Interface mutations in a nanobody against a Planctopirus peptidase A2 domain-containing protein

The starting design is a 125-residue nanobody modelled against a peptidase A2 domain-containing protein from Planctopirus. It lies with CDR3 along a target strand, while CDR1 and CDR2 meet nearby loops and a short helix. All structures are computed, and every change in binding reflects a model's assessment of the interface, not a measurement.

Target sequence: MKGYINDRLEPVLPVYLLGNDDRSLRVEAIIDTGCTTYLVLDHGVIQELGLSPIGTGQYLTADGSLAIGDIFQVDVVTEFGRATVEAYGGGTTTLIGMALLAGFSLRMNIFAGGEVVLEALEDI

Starting nanobody sequence: QVQLQESGGGLVQPGGSLRLSCAASGLTFSIYSFGWFRQAPGKEREFVAMIERVGGSTDYADSVKGRFTISRDNGKNTVYLQMDSLKPEDTAVYYCAAAWAWSRSATTNFSGDSWGQGTQVTVSS

Predicted structure:
Amino acid sequence: MKGYINDRLEPVLPVYLLGNDDRSLRVEAIIDTGCTTYLVLDHGVIQELGLSPIGTGQYLTADGSLAIGDIFQVDVVTEFGRATVEAYGGGTTTLIGMALLAGFSLRMNIFAGGEVVLEALEDI
Amino acid sequence: QVQLQESGGGLVQPGGSLRLSCAASGLTFSIYSFGWFRQAPGKEREFVAMIERVGGSTDYADSVKGRFTISRDNGKNTVYLQMDSLKPEDTAVYYCAAAWAWSRSATTNFSGDSWGQGTQVTVSS
């Protein structure tokens, strides 16, 4: 999977999300290595995908604090196929957490327009 | 192209045991989560067990907890379902499924793209 470093030096990974009623959305998600969940969805994404909460929960943010939010079920489509994960609702930015990237190497050239590369690890 | 092939089904008496296998190809096995589902005649397909890609965490349907064990062998690209203390209610076609990410909280609405053709398990006296 390939992404890029934006003008704010944030690592962007474009992903396709699938929601209810065959809704789909391409999202410029930010990789957050301090986030240990699968996904955090911004409110606009939740609305466009027609997602309804399946519960509430807590997750750990990059500063070590606990966040509380609604939990949603969402599908993520990549070159590896379709996957179904839990996502937390909150904030103004869709974040990719470490649980989604488990089993990948992450390489970044940290300058605006730099490359972000995720490669599946075969020997783990 | 991901391919999944189930095997190990058959006819067994109540209280007996079977071990199902799911051989996977066309994928980087270590980064995939796997699950077993079953479908009895006239019923909807139901979740049985799953194993996560990293850390090997497992989850089970309440109806099979303590009787069934899911495992994986990354060296053989194979997932197993050990079924002990089988009951007539366990009679179904068992399907293997794979997804590159699958959270344990999402077991009831699994929509992964890769499914095997199934293997019949029949528990009858």

Residues are numbered sequentially along each chain, without an antibody numbering scheme. Binder Trp100 rests in a largely hydrophobic patch that includes target Phe80, Ala83, Leu100 and Phe104, and binder Ala101 and Ser103 pair their backbones with target Thr84. Each candidate carries mutations in the binder and is compared with the parent sequence, the best design up to that point.

After S103L in CDR3, the predicted affinity for the target is lower. The serine fits against target Tyr38, Val85 and Glu86 and hydrogen-bonds to the backbones of Thr84 and Glu86. With leucine, the binder cannot be placed reliably, which suggests that the site has little room for a larger side chain.

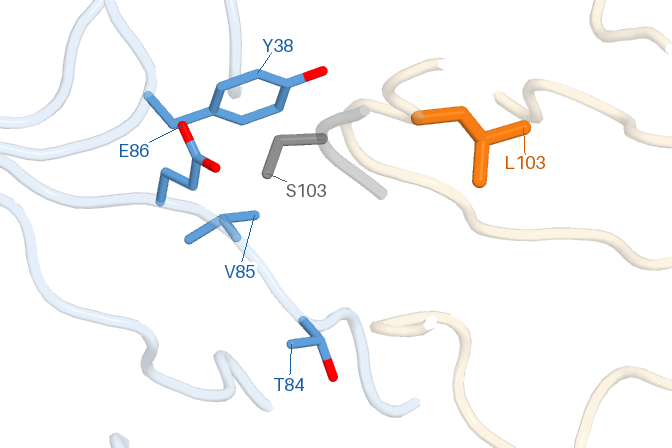
S103L, with the old side chain in gray, the new one in orange and target Tyr38, Thr84, Val85 and Glu86 in blue. These views use one predicted model apiece and draw its polar contacts as dashes; some don't hold up in repeat predictions, and the text doesn't count them.

Put simply, A106Q in CDR3 is expected to leave the binder sticking to the target about as before. The alanine lies against target Gln73 and Thr84, whereas glutamine finds no lasting partner, and binder Ala101 loses its backbone bond to Thr84. These losses do not explain the unchanged outcome. The parent sequence stays.

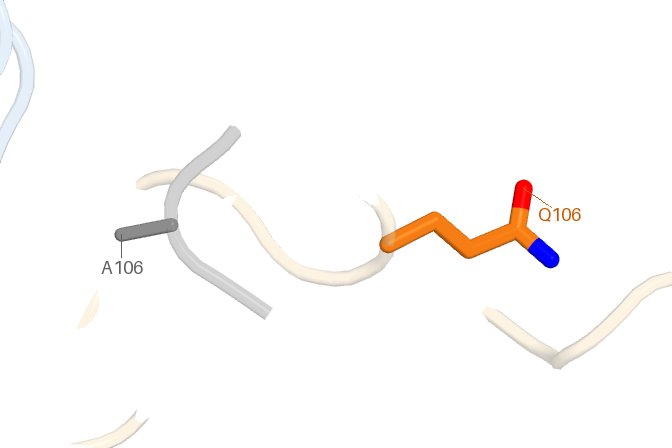
A106Q, with the old binder laid onto the new pose and no target residue near enough to draw.

What I31F in CDR1 produces is essentially unaltered predicted binding. Isoleucine contacts target Phe80, Gly103, Phe104 and Ala120, while the larger phenylalanine meets Ala120 and Leu121. Binder Ser30 and Arg53 lose hydrogen bonds to the backbones of target Leu121 and Ala99, respectively, and binder Phe110 gains contact with target Thr84. The changes apparently balance, and isoleucine is retained.

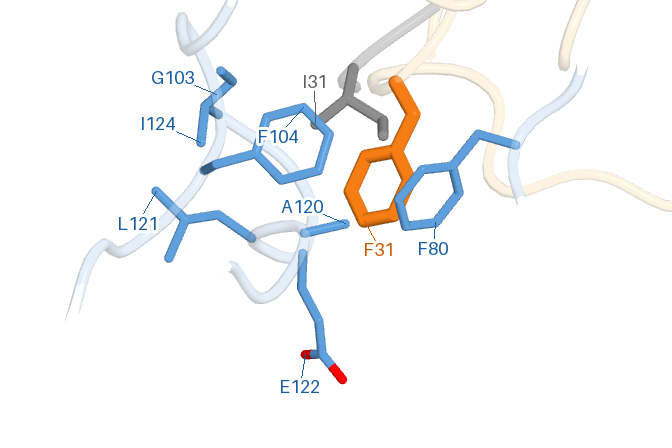
I31F among target Phe80, Gly103, Phe104, Ala120 and Leu121.

Against the target, the CDR3 variant A106N/S111W is predicted to perform worse than the parent sequence. Neither new side chain holds a contact, so the alanine's packing and the serine's hydrogen bonds to target Asp75 and Thr84 disappear. Binder Ala101 and Ser103 also lose bonds to the backbones of target Thr84 and Glu86. The loop seems to loosen from the strand, though neither mutation can be singled out.

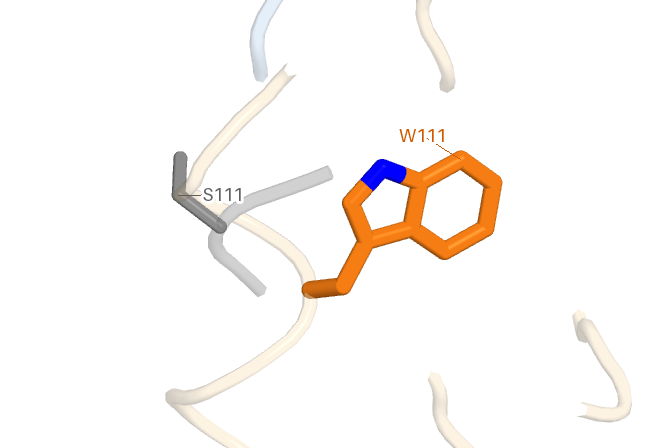
S111W, with the old binder laid onto the new pose and no target residue within drawing range.

When N109F is introduced into CDR3, modelled binding is left essentially unchanged. Asparagine touches target Gln73 and bonds to it through its own backbone, whereas phenylalanine only grazes Gln73 and Thr84. Binder Val54 shifts from target Ala102 to Ile124. An aromatic ring appears to offer little on this polar surface, and the mutation is not kept.

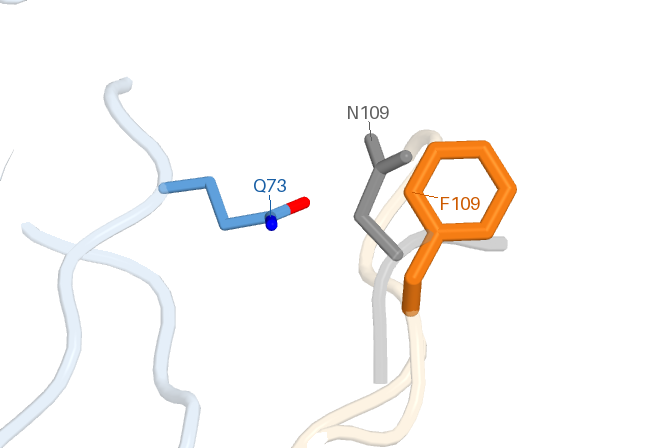
N109F beside target Gln73.

After W100R/A101F/W102F in CDR3, the predicted affinity is far lower, and no dependable complex emerges. In the parent sequence, Trp100 fills the hydrophobic patch, Ala101 pairs with target Thr84, and Trp102 brushes target Tyr38, Thr84 and Val85. Putting a charge into that patch is a plausible cause, although the other mutations may contribute.

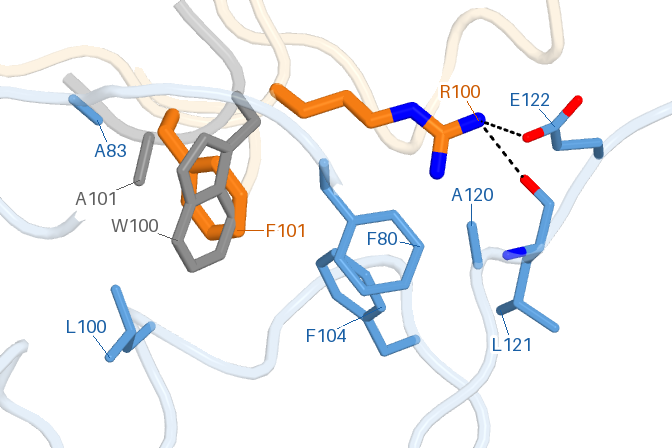
W100R and A101F with target Phe80, Ala83, Leu100 and Phe104.

The CDR3 mutations S105G/N109R/S111K are expected to make the binder stick more tightly. Arg109 reaches well beyond the old asparagine, forming a salt bridge with target Asp75, hydrogen-bonding to Asn20 and the backbones of Leu18 and Gly19, and lying across Gln73, Val74 and Thr84. Gly105 trades the serine's bond to target Glu86 for a backbone bond to Gln73, which binder Thr108 now engages too. Lys111 gives up the serine's bonds to target Asp75 and Thr84. Arginine's long, charged side chain looks the best match to this surface, but its share is not isolated. This candidate becomes the parent sequence.

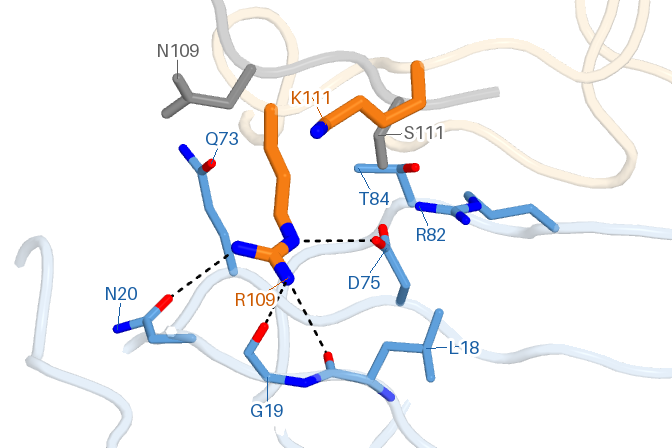
N109R and S111K with target Leu18, Gly19, Asn20, Gln73, Asp75, Arg82 and Thr84.

What S30R in CDR1 produces is weaker predicted binding. Serine hydrogen-bonds to the backbone of target Leu121, whereas arginine merely skims Leu121 through Ile124, despite the acidic Glu122 and Asp123. Binder Arg53 and Val54 also lose their packing against target Ala102. A short hydroxyl side chain seems better placed here than a long cation.

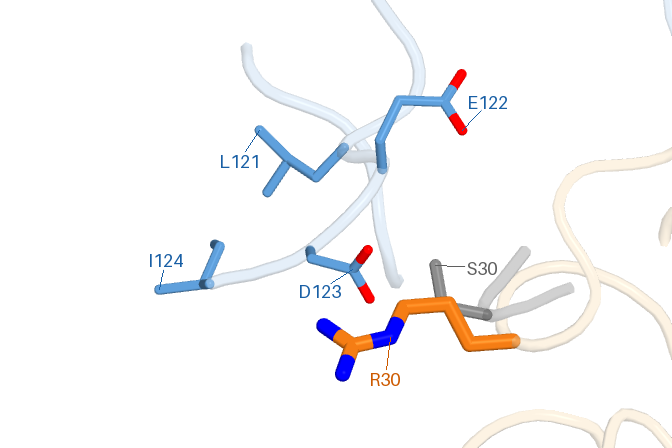
S30R beside target Leu121, Glu122, Asp123 and Ile124.

The CDR3 variant S103D/F110D is predicted to perform far worse than the parent sequence. Asp103 stays against target Tyr38 and Val85, but loses the backbone pairing with Thr84 and brings a negative charge close to Glu86. Asp110 lacks even the phenylalanine's faint contact with Thr84. Binder Glu52 also loses a hydrogen bond to target Tyr38. Charge repulsion is a likely contributor, though it is not tested alone.

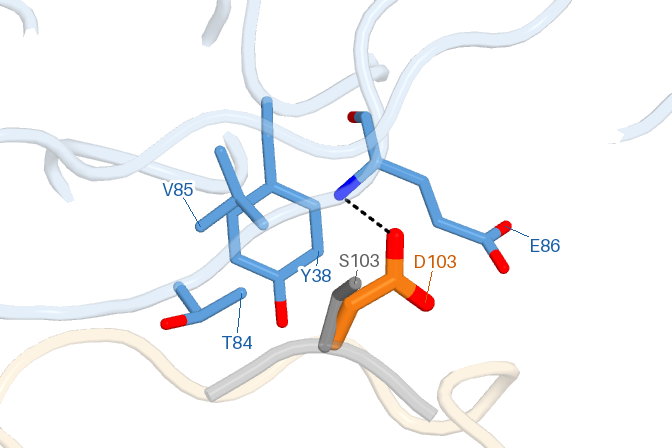
S103D with target Tyr38, Thr84, Val85 and Glu86.

When A99E/D113E is introduced into CDR3, modelled binding is improved. The binder's alanine hardly reaches target Arg82, but Glu99 forms a salt bridge with it and hydrogen-bonds to both the side chain and backbone of Thr84. Glu113 keeps the aspartate's bond to the Arg82 backbone while giving up its packing on Gly81 and Arg82. The new charge pair is the most plausible source of the gain, although the mutations are only assessed together. Both are carried forward.

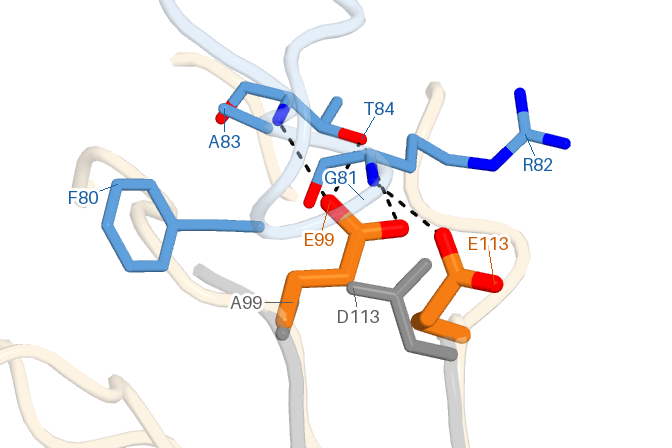
A99E and D113E with target Gly81, Arg82, Ala83 and Thr84.

After R53K in CDR2, the predicted affinity is higher. Arginine hydrogen-bonds to the backbones of target Ala99, Leu100 and Ala102, at the end of the short helix. Lysine loses the Ala99 bond, keeps the others and adds packing against Leu100, while binder Glu52 settles against target Tyr38. The slimmer side chain may fit more closely while still offering a positive charge to the backbone carbonyls. Lys53 joins the parent sequence.

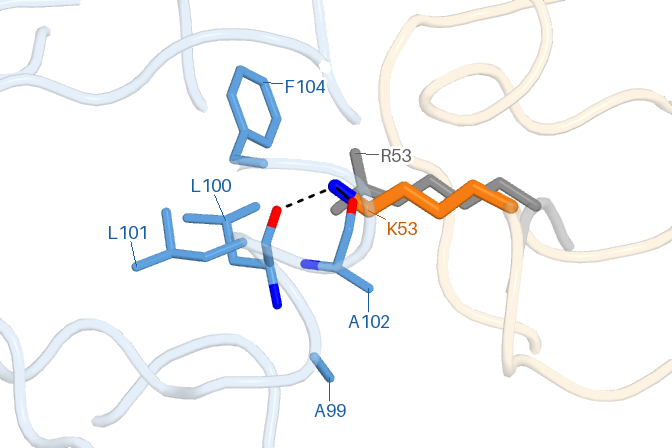
R53K with target Ala99, Leu100, Leu101, Ala102 and Phe104.

Put simply, Y32H/S103K/R109Y is expected to make the binder stick far less tightly, and its position on the target becomes uncertain. Tyr32 in CDR1 has only marginal contact with target Phe80, so the CDR3 mutations are the stronger suspects. Lysine may crowd the site occupied by Ser103, and tyrosine cannot reproduce the salt bridge from Arg109 to target Asp75.

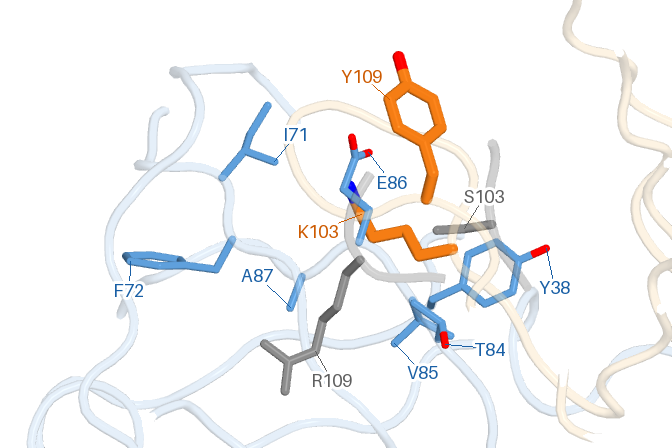
S103K and R109Y laid onto the earlier design's pose, with target Tyr38, Thr84, Val85 and Glu86.

What A106H in CDR3 produces is much weaker predicted binding. Alanine sits against target Gln73, Thr84 and Val85, while histidine lies against Ile54 and Glu86 instead. Binder Gly105 and Arg109 lose their backbone bonds to Gln73, and binder Glu99 no longer packs against target Arg82. Every larger residue tried here leaves the alanine's site. Since glutamine is tolerated in the starting design, the cost probably depends on the side chain and on the surrounding loop.

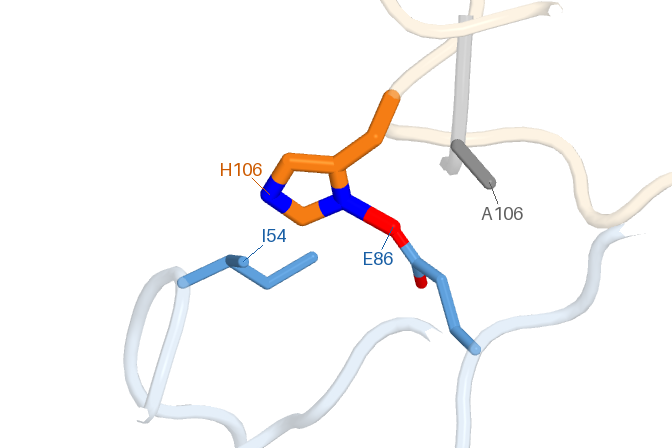
A106H, with the old binder laid onto the new pose, near target Ile54 and Glu86.

Against the target, V54Q/R109Q is predicted to perform far worse than the parent sequence. Gln54 in CDR2 touches target Ile124 just as valine does. Gln109 keeps only contact with target Gln73, losing the Asp75 salt bridge and the bonds to Leu18, Gly19 and Asn20. Binder Lys53 and Glu99 also lose some packing. The contacts point mainly to the missing arginine, without isolating its effect.

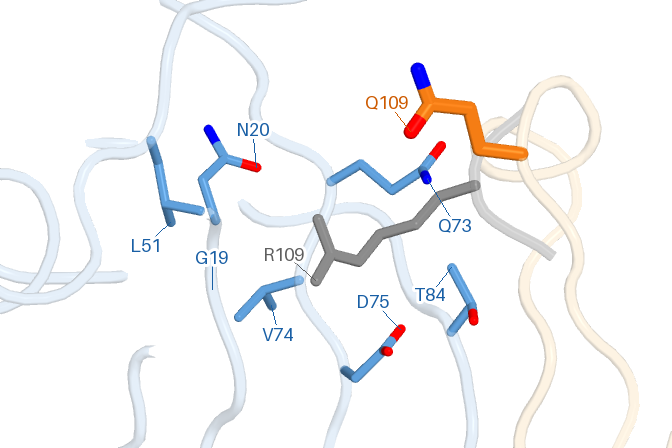
R109Q with target Gly19, Asn20, Gln73, Val74, Asp75 and Thr84.

When V54F/W100K is introduced, modelled binding is greatly weakened, and the complex can no longer be placed with confidence. Val54 in CDR2 contacts only target Ile124, whereas Trp100 spans Thr78, Phe80 through Ala83, Leu100 and Phe104. As with arginine earlier, a cation probably cannot replace the broad indole ring, although an effect of Phe54 cannot be excluded.

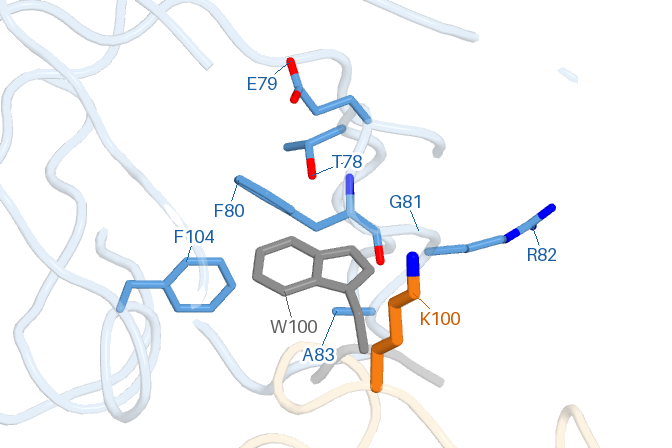
W100K with target Thr78, Phe80, Gly81, Arg82, Ala83 and Phe104.

The best design overall carries R53K/A99E/S105G/N109R/S111K/D113E. It is predicted to bind far better than the starting design, with a confidently modelled interface.

Final nanobody sequence: QVQLQESGGGLVQPGGSLRLSCAASGLTFSIYSFGWFRQAPGKEREFVAMIEKVGGSTDYADSVKGRFTISRDNGKNTVYLQMDSLKPEDTAVYYCAAEWAWSRGATTRFKGESWGQGTQVTVSS

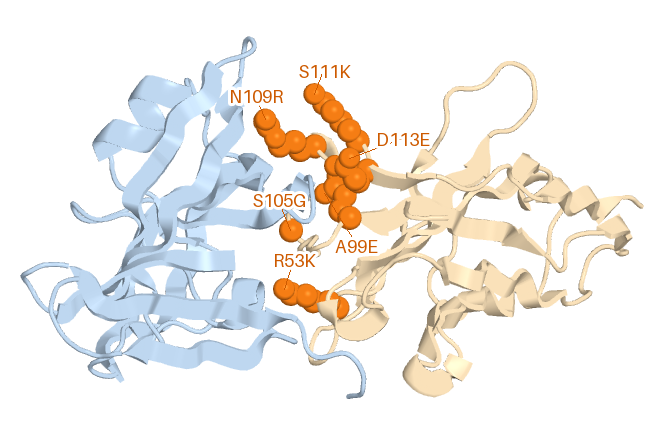
The final complex, with the target in pale blue, the binder in pale orange and side chains that differ from the start as orange spheres.

The predictions favor a binder whose CDR3 pairs its backbone with target Thr84 and keeps tryptophan at position 100, in the patch formed by target Phe80, Leu100 and Phe104. They favor complementary charges alongside, with Arg109 facing target Asp75 and Glu99 facing target Arg82, though each arrives with other mutations. Lysine is preferred at binder position 53, against the backbone of target Leu100 and Ala102. Small residues suit binder positions 30, 103 and 106, and either hydrophobic residue tried serves at 31. The predictions argue against a cation at position 100, bulk at 103, an acid near target Glu86, arginine at 30, histidine at 106, and giving up Arg109 once it is in place.